The target is a viral A-type inclusion protein from Emticicia, possibly a single domain of it.

Target sequence: MKALLYILLAVITFSCANKYAEEAAKLKTETFKLHDEIMPVSMELETYRNKVMKKAETMDSTAKNQALEISKQLDQAYTDMEAWMPKLGDAADMKDGQEKVTALTELKAEGNKLKQKTIDARKKAEDFLK

Starting antibody Fv, numbered sequentially along each chain: VH: QVQLQESGPGLVKPSETLSLTCTVSGFSIEFHYLHWVRQAPGKGLEWLGVILHGGSTFYNTPFTSRLTISVDTSKNQFSLKLSSVTAADTAVYYCARLRGPYLDHWGQGTLVTVSS VL: EIVLTQSPDFQSVTPKEKVTITCRASQSVISRLHWYQQKPDQSPKLLIKHATELESGIPSRFSGSGSGTDFTLTINSLEAEDAATYYCQQATLFLMTFGQGTKLEIK

Structure prediction before any mutation:
């Protein structure tokens, strides 16, 4: 009877650990795909900032203030991307378990918000440059 | 234990293609990014480039016409080809792992000499 | 394109002395400036990240300071094993540049 209890306990603990490992793998794949979607846009932000500031040099003070605000948003989106990237590597290196799943879940949510922030900053720059 | 190891021929003839492979252990390149950096004898570090897993590449400007970086996640391998080499391409070549804006782990380096 | 200029290129130093190395960026990198040590015939090793943060396992005699365009690496009591070349580095995401290096040799 004790041998059957040990076998049952081992099966239960293996099933739980396997579920966390499966969920972490899914989250890693989704989050790194998200990273690769954002990165090309992030690489454009400095170019947009330079173009926005260049165009504003010949404009009135209202337009110059708009350009400065757009530039700040571009810089913030870029800075947020740089802060997010090392967290992905750290989470990917964690041992499987609930803590890793929690970390990756939060990073995926942060990444979706960052994607929108990055795209919005680019759009504001594009609209200013029209 | 995170480890990176460069391999490839130590001698390449002028005008030919330099080809190197970086093999890693202790992590999966599917969830990390690796960079190539080189160092000519007695000179400083020179960044070469990186490839994203979707195929987008970022190369240092002088190398854009000659450099090809590729990744094979199934073999945990990261590769470099540099075409049309000259003596100026003689260097120690490193692969290194990106963590945010800095490189936290480096391979031991492999010397490639371009000579007749 | 961000250029990093280190000073000096070379310095002959005495053990136990305080040594400073500077790195100047052609435009502000805020605190996105990192330092590497490369001993003879070895790979570079990360020393300091984000201008001031020591990497795990690096002796406390090393410190970094600065922000914007001007950065300093300090060795507060030089040891013979610190004879090496030191590089500063910045990255705009994946696009990296390195300083030209500062070589320290023991007198």
């Amino acid at each position: 009877m004790k041998a059957l209890l040990y076998i049952l306990l081992a099966v239960i603990t293996f099933s739980c650990a396997n579920k966390y490992a499966e969920e972490a793998a899914k989250l890693k794949t989704e989050t790194f795909k998200l990273h690769d979607e954002i990165m090309p846009v992030s690489m454009e932000l400095e170019t947009y900032r330079n173009k926005v500031m260049k165009k504003a040099e010949t404009m009135d003070s209202t337009a110059k203030n708009q350009a400065l605000e757009i530039s700040k948003q571009l810089d913030q989106a870029y800075t947020d991307m740089e802060a997010w990237m090392p967290k992905l590597g750290d989470a990917a290196d964690m041992k499987d378990g609930q803590e890793k799943v929690t970390a990756l879940t939060e990073l995926k949510a942060e990444g979706n918000k960052l994607k929108q922030k990055t795209i919005d900053a680019r759009k504001k720059a594009e609209d200013f440059l029209k | 234990q995170v480890q990176l190891q460069e391999s490839g021929p130590g001698l390449v003839k002028p005008s030919e293609t330099l080809s190197l492979t970086c093999t890693v252990s202790g992590f999966s390149i599917e969830f990390h990014y690796l960079h190539w950096v080189r160092q000519a004898p007695g000179k400083g570090l020179e960044w070469l480039g990186v490839i994203l897993h979707g195929g987008s590449t970022f190369y240092n400007t002088p190398f854009t016409s000659r450099l090809t970086i590729s990744v094979d996640t199934s073999k945990n391998q990261f590769s470099l080809k540099l075409s049309s080499v000259t003596a100026a391409d003689t260097a120690v070549y490193y692969c290194a792992r990106l963590r945010g804006p800095y490189l936290d782990h480096w391979g031991q380096g492999t010397l490639v000499t371009v000579s007749s | 394109e961000i250029v990093l200029t280190q000073s000096p290129d070379f310095q002959s130093v005495t053990p136990k002395e305080k040594v400073t190395i500077t790195c100047r960026a052609s435009q502000s990198v805020i605190s996105r400036l990192h330092w590497y040590q490369q001993k003879p015939d070895q790979s570079p090793k990360l020393l300091i990240k984000h201008a001031t943060e020591l990497e795990s396992g690096i002796p406390s005699r090393f410190s970094g300071s600065g922000s914007g365009t001007d950065f300093t690496l300090t060795i507060n009591s030089l040891e013979a094993e610190d004879a090496a070349t030191y590089y500063c580095q910045q990255a705009t995401l994946f696009l990296m540049t390195f300083g030209q290096g500062t070589k320290l040799e023991i007198k």

All structures and changes in binding described here come from computation, not from measurement.

The starting Fv is the initial reference. VH p.Phe31Gln replaces a CDR-H1 ring that rests against target Lys28 and Phe32. The variant is predicted to bind more weakly. It cannot be placed reliably on the target, so its contacts are unknown, but a flexible amide is probably a poor substitute for a flat aromatic surface.

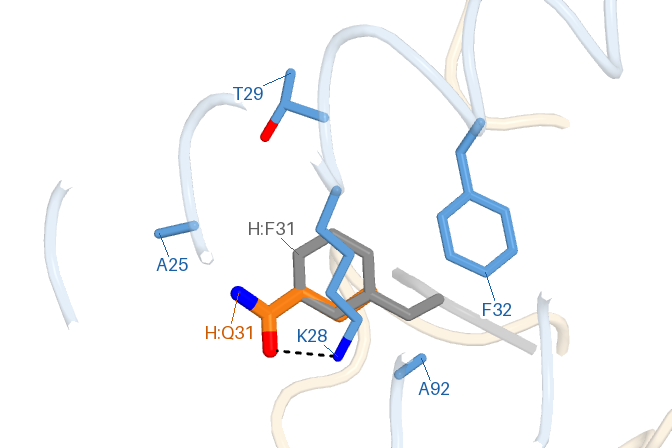
VH p.Phe31Gln, with the old side chain in gray, the new one in orange and target residues, including Lys28 and Phe32, in blue. In every panel, a dashed line is a polar contact in that particular model; only those that persist from model to model count as bonds in the text.

In CDR-L1, VL p.Gln27Glu puts a charge on a side chain that hydrogen-bonds to target Glu46. The ranking hardly moves, and the mutation is not kept. VL Glu27 bonds to target Asn50 instead, while the salt bridge from VH Arg97 to target Asp93 disappears. Switching to a neutral partner may spare the new carboxylate much of the expected repulsion.

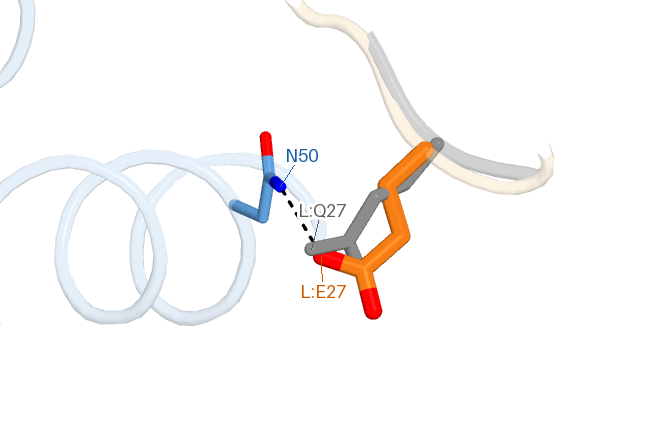
VL p.Gln27Glu beside target Asn50, with the old binder laid onto the new pose.

VL Arg32 lies against target Tyr78 and Glu82, hydrogen-bonds to Thr79 and forms a salt bridge with Glu82. With VL p.Arg32Tyr, the Fv underperforms in silico. No trustworthy pose emerges to explain this, though a rigid ring may be hard to fit where a flexible arginine sits.

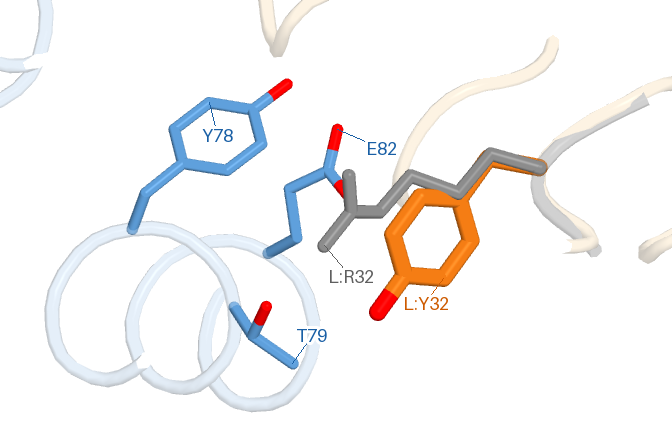
VL p.Arg32Tyr laid onto the reference pose, near target Tyr78, Thr79 and Glu82.

VH p.Tyr33Lys exchanges a CDR-H1 tyrosine that touches target Phe32 and His35 and hydrogen-bonds to His35 and Asp36. Predicted binding is about the same, so the reference stands. Of those contacts, the lysine keeps only the bond to target His35. Some contacts elsewhere go too, but new hydrogen bonds, from the VH Ser28 backbone to target Asp93 and from VL Thr92 to target Glu46, may compensate.

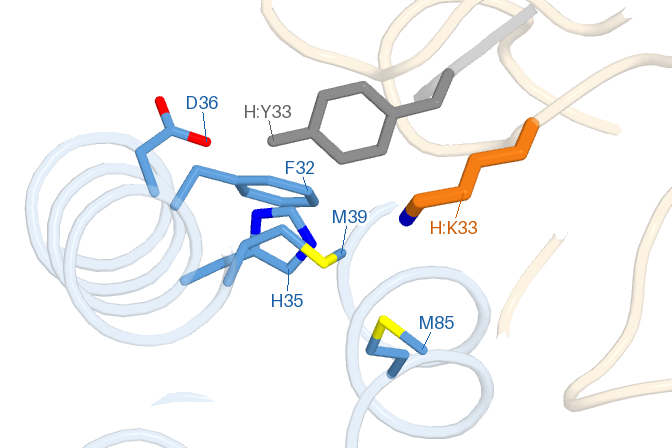
VH p.Tyr33Lys among target Phe32, His35, Asp36, Met39 and Met85.

VH p.Phe31Leu offers target Lys28 and Phe32 a branched aliphatic side chain in place of the ring they contact. This ranks worse than the reference, and the modelled pose is too uncertain to read. Taken with the glutamine result, it suggests that hydrophobicity is not enough here and that the ring's size or flatness matters.

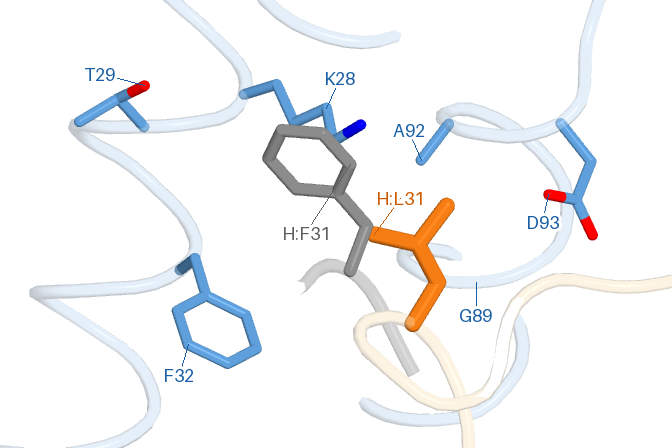
VH p.Phe31Leu near target Lys28, Phe32, Gly89 and Ala92.

In CDR-L3, VL p.Leu93Gly removes a side chain nestled among target Met39, Ser42, Met43, Tyr78 and Glu82. The variant performs on a par with the reference in silico and is set aside. Glycine retains the backbone hydrogen bond to target Tyr78, VL Ile30 reaches target Arg49, and VL Arg32 pairs with target Glu46. These gains may offset the lost packing, so a residue with many neighbors is not necessarily indispensable.

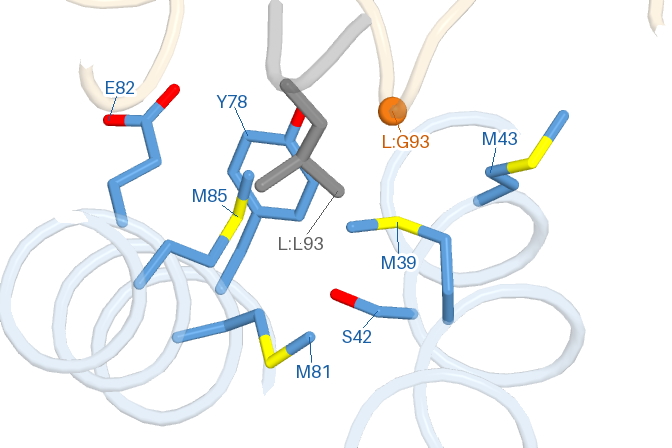
VL p.Leu93Gly facing target Met39, Ser42, Met43, Tyr78 and Glu82.

VL p.Arg32Ser shortens the residue that engages target Tyr78, Thr79 and Glu82 and removes its charge. Little change in binding is predicted, and arginine stays. Serine hydrogen-bonds to target Glu82, while VL Ile30 gains contact with target Asp75. The salt bridge therefore looks optional, and tyrosine's difficulty here is more likely one of shape than of lost charge.

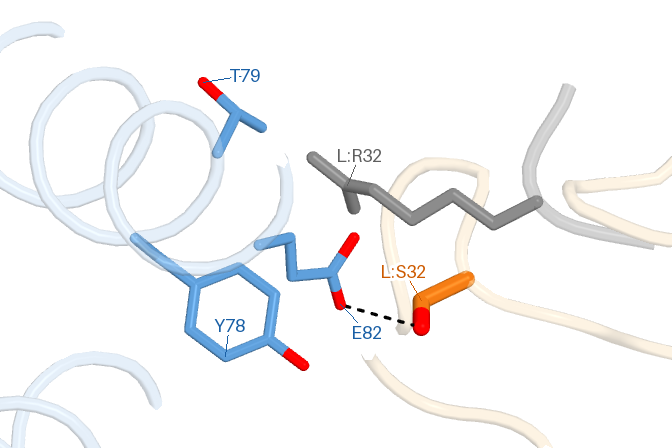
VL p.Arg32Ser with target Tyr78, Thr79 and Glu82.

VH p.Phe31Tyr adds a hydroxyl to the ring that leans on target Lys28 and Phe32. This variant is predicted to bind far more tightly and becomes the reference. Tyrosine keeps both contacts, hydrogen-bonds to target Lys28 and also meets Gly89 and Ala92. The pose shifts: VH Ser28 now bonds to target Asp93 through backbone and side chain, and VH Tyr33 trades target Phe32 and Asp36 for Met85. The benefit plausibly comes from adding a polar anchor while preserving aromatic packing, helped by the resettled loop.

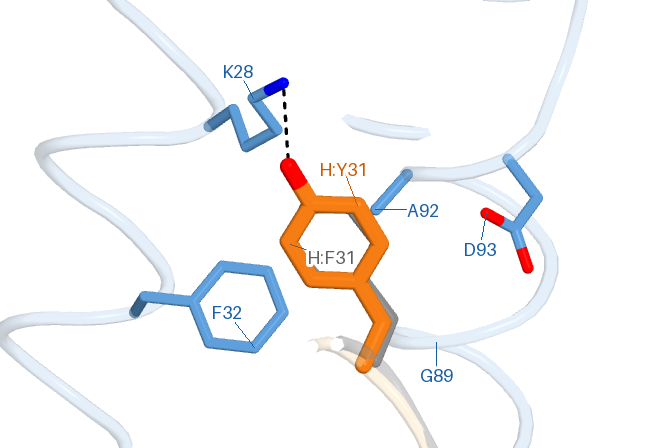
VH p.Phe31Tyr near target Lys28, Phe32, Gly89 and Ala92, with the old binder laid onto the new pose.

Nearby in CDR-H1, VH p.Phe27Arg changes a residue that only grazes target Asp93. The mutation is predicted to impair binding severely. Arginine also just brushes that aspartate, forming no salt bridge, and VH Ser28 loses its hydrogen bonds to it, although VL gains some contacts. A phenylalanine here often packs into the antibody itself, so it probably supports the loop's shape.

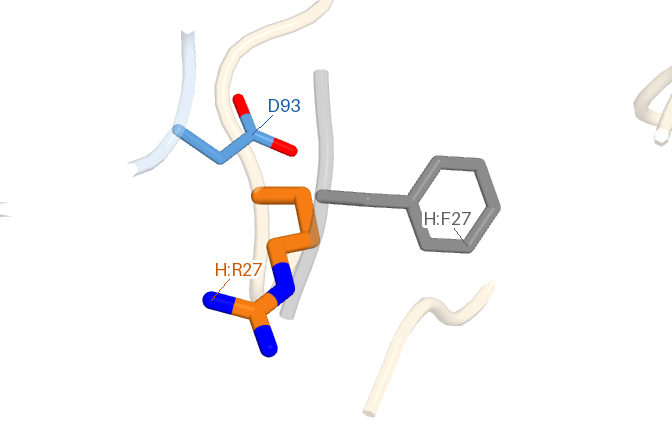
VH p.Phe27Arg and target Asp93.

VH His32 sits against target Gly89 and hydrogen-bonds to both its backbone and target Asp93. Trimming it with VH p.His32Ser gives a variant that ranks far worse. There is no dependable pose to inspect, but serine is presumably too short to span the partners that the imidazole links.

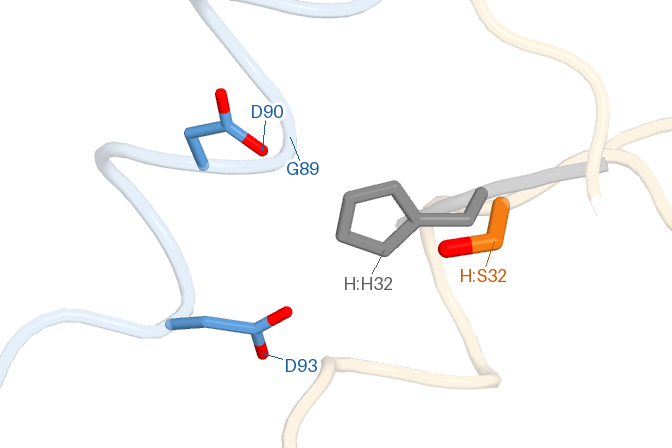
VH p.His32Ser laid onto the reference pose, beside target Gly89, Asp90 and Asp93.

VH p.Ile29Val takes one carbon from a CDR-H1 residue with no persistent target contact. It outperforms the reference in silico and is carried forward along with VH Tyr31. Valine makes no lasting contact either, but VH His53 now packs against and hydrogen-bonds to target His35, and VL Ile30 meets target Arg49. The effect seems indirect, perhaps a change in how the loop sits on the antibody core.

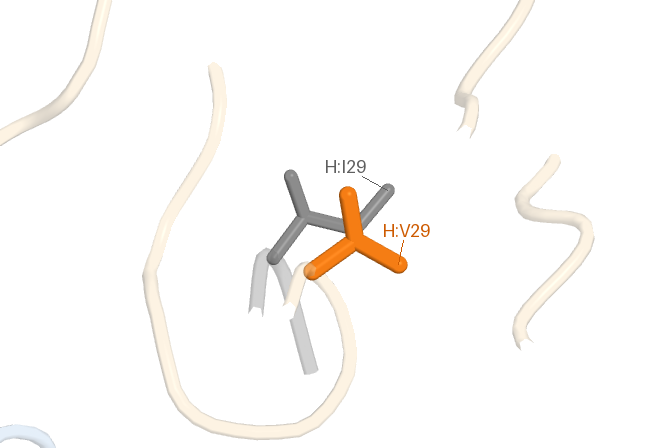
VH p.Ile29Val, with no target residue close enough to be drawn.

In CDR-L3, VL p.Thr92Ile removes the hydroxyl from a residue that hydrogen-bonds to target Glu46. The two designs rank about equally, and threonine is retained. Isoleucine lies against target Tyr78, while the VL Arg32 salt bridge moves from target Glu82 to Glu46. This looks like an even exchange of a polar contact for a nonpolar one.

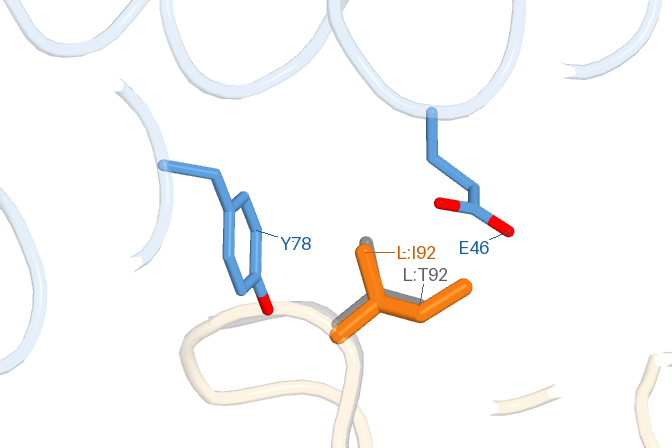
VL p.Thr92Ile with target Glu46 and Tyr78.

VH p.Gly100Asp introduces an acidic side chain in CDR-H3, where glycine makes only glancing contact with target Glu82 and Pro86. It is predicted to improve binding and joins the reference. Aspartate packs against target Glu82 and Ala83, which brings two negative charges close together. Elsewhere, VH Tyr31 gains packing with target Gly89 and VH His32 with Asp90, and VL Arg32 hydrogen-bonds to target Tyr78, while VH His53 lets go of target His35. Closer packing or a less flexible loop may outweigh the repulsion, but the contacts do not settle the matter.

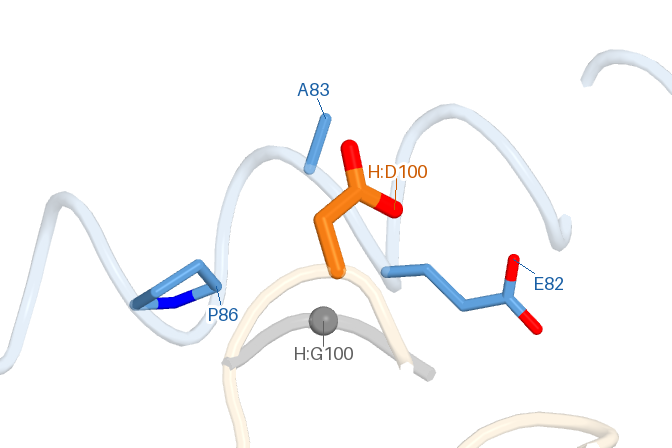
VH p.Gly100Asp next to target Glu82, Ala83 and Pro86.

VL p.Ile30Leu moves the branch point of a CDR-L1 side chain that touches target Asp75. Predicted binding is essentially unchanged, and the reference stays. Leucine touches the same aspartate, which suggests that this contact is not fussy about branching.

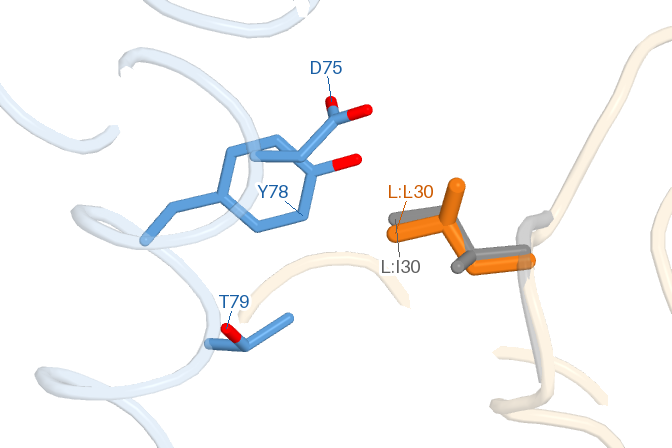
VL p.Ile30Leu near target Asp75, Tyr78 and Thr79.

In the current reference, VH Tyr33 hydrogen-bonds to target His35 and packs with His35, Met39 and Met85. The variant carrying VH p.Tyr33Leu underperforms in silico. Leucine holds no stable contact with the target, and VL Arg32 loses its bond to target Tyr78. Since lysine is tolerated here, albeit in an earlier background, reaching target His35 with a hydrogen bond may matter more than having a ring.

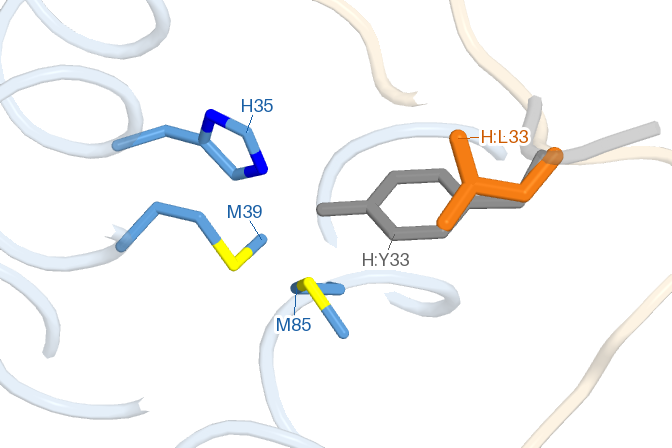
VH p.Tyr33Leu with target His35, Met39 and Met85.

VL p.Ala91Tyr places a large ring in CDR-L3, where alanine scarcely reaches target Glu82. Much weaker binding is predicted. Tyrosine only skims target Tyr78 and Glu82, while VH Tyr31, His32 and Asp100 lose packing with target Gly89, Asp90 and Ala83, respectively. This position typically lies near the junction of VH and VL, so extra bulk may push the VH loops out of place.

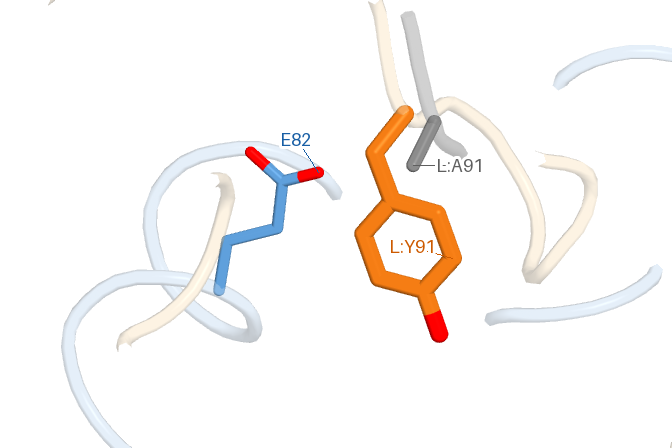
VL p.Ala91Tyr beside target Glu82.

In CDR-H2, VH p.His53Tyr enlarges a ring that contacts target Phe32. It ranks level with the reference and is not adopted. Tyrosine packs with target Phe32, His35 and Leu88 and hydrogen-bonds to the backbone of target Met85, while VH His32 loses contact with target Asp90. The contacts do not readily explain why this wider footprint brings no gain.

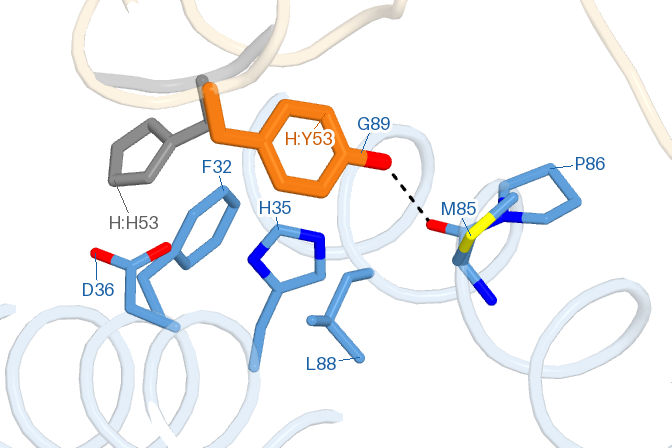
VH p.His53Tyr among target Phe32, His35, Met85 and Leu88.

The best design overall combines VH p.Phe31Tyr, p.Ile29Val and p.Gly100Asp with an unchanged VL. It ranks far better than the starting Fv, and its interface is predicted with confidence.

Final sequence: VH: QVQLQESGPGLVKPSETLSLTCTVSGFSVEYHYLHWVRQAPGKGLEWLGVILHGGSTFYNTPFTSRLTISVDTSKNQFSLKLSSVTAADTAVYYCARLRDPYLDHWGQGTLVTVSS VL: EIVLTQSPDFQSVTPKEKVTITCRASQSVISRLHWYQQKPDQSPKLLIKHATELESGIPSRFSGSGSGTDFTLTINSLEAEDAATYYCQQATLFLMTFGQGTKLEIK

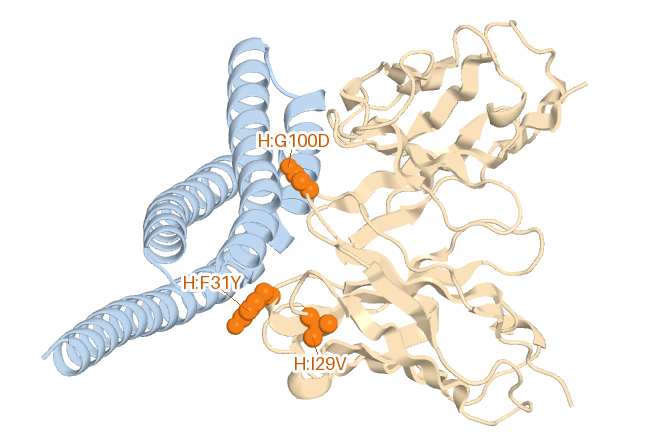
The whole final complex, with the target in pale blue, the binder in pale orange and the side chains that differ from the start as orange spheres.

Against this helical surface, the predictions favor above all a well-seated CDR-H1. VH position 31 prefers an aromatic ring against target Lys28 and Phe32, best of all tyrosine with its added hydrogen bond. VH His32 and Ser28 hold target Asp93, and VH position 33 appears to need a long side chain that can hydrogen-bond to target His35. Behind these contacts, the favored residues are phenylalanine at VH 27 and valine at VH 29. In CDR-H3, aspartate is preferred to glycine at VH 100 despite nearby target Glu82, and the untested VH Arg99 pairs with target Asp90.

VL covers the patch around target Met43, Glu46 and Tyr78 and is more forgiving, with individual substitutions at VL 27, 30, 32, 92 and 93 leaving predicted binding about level. The changes to avoid, by these predictions, are losing the ring at VH 31, arginine at VH 27, serine at VH 32, leucine at VH 33, and a bulky tyrosine at VL 32 or VL 91.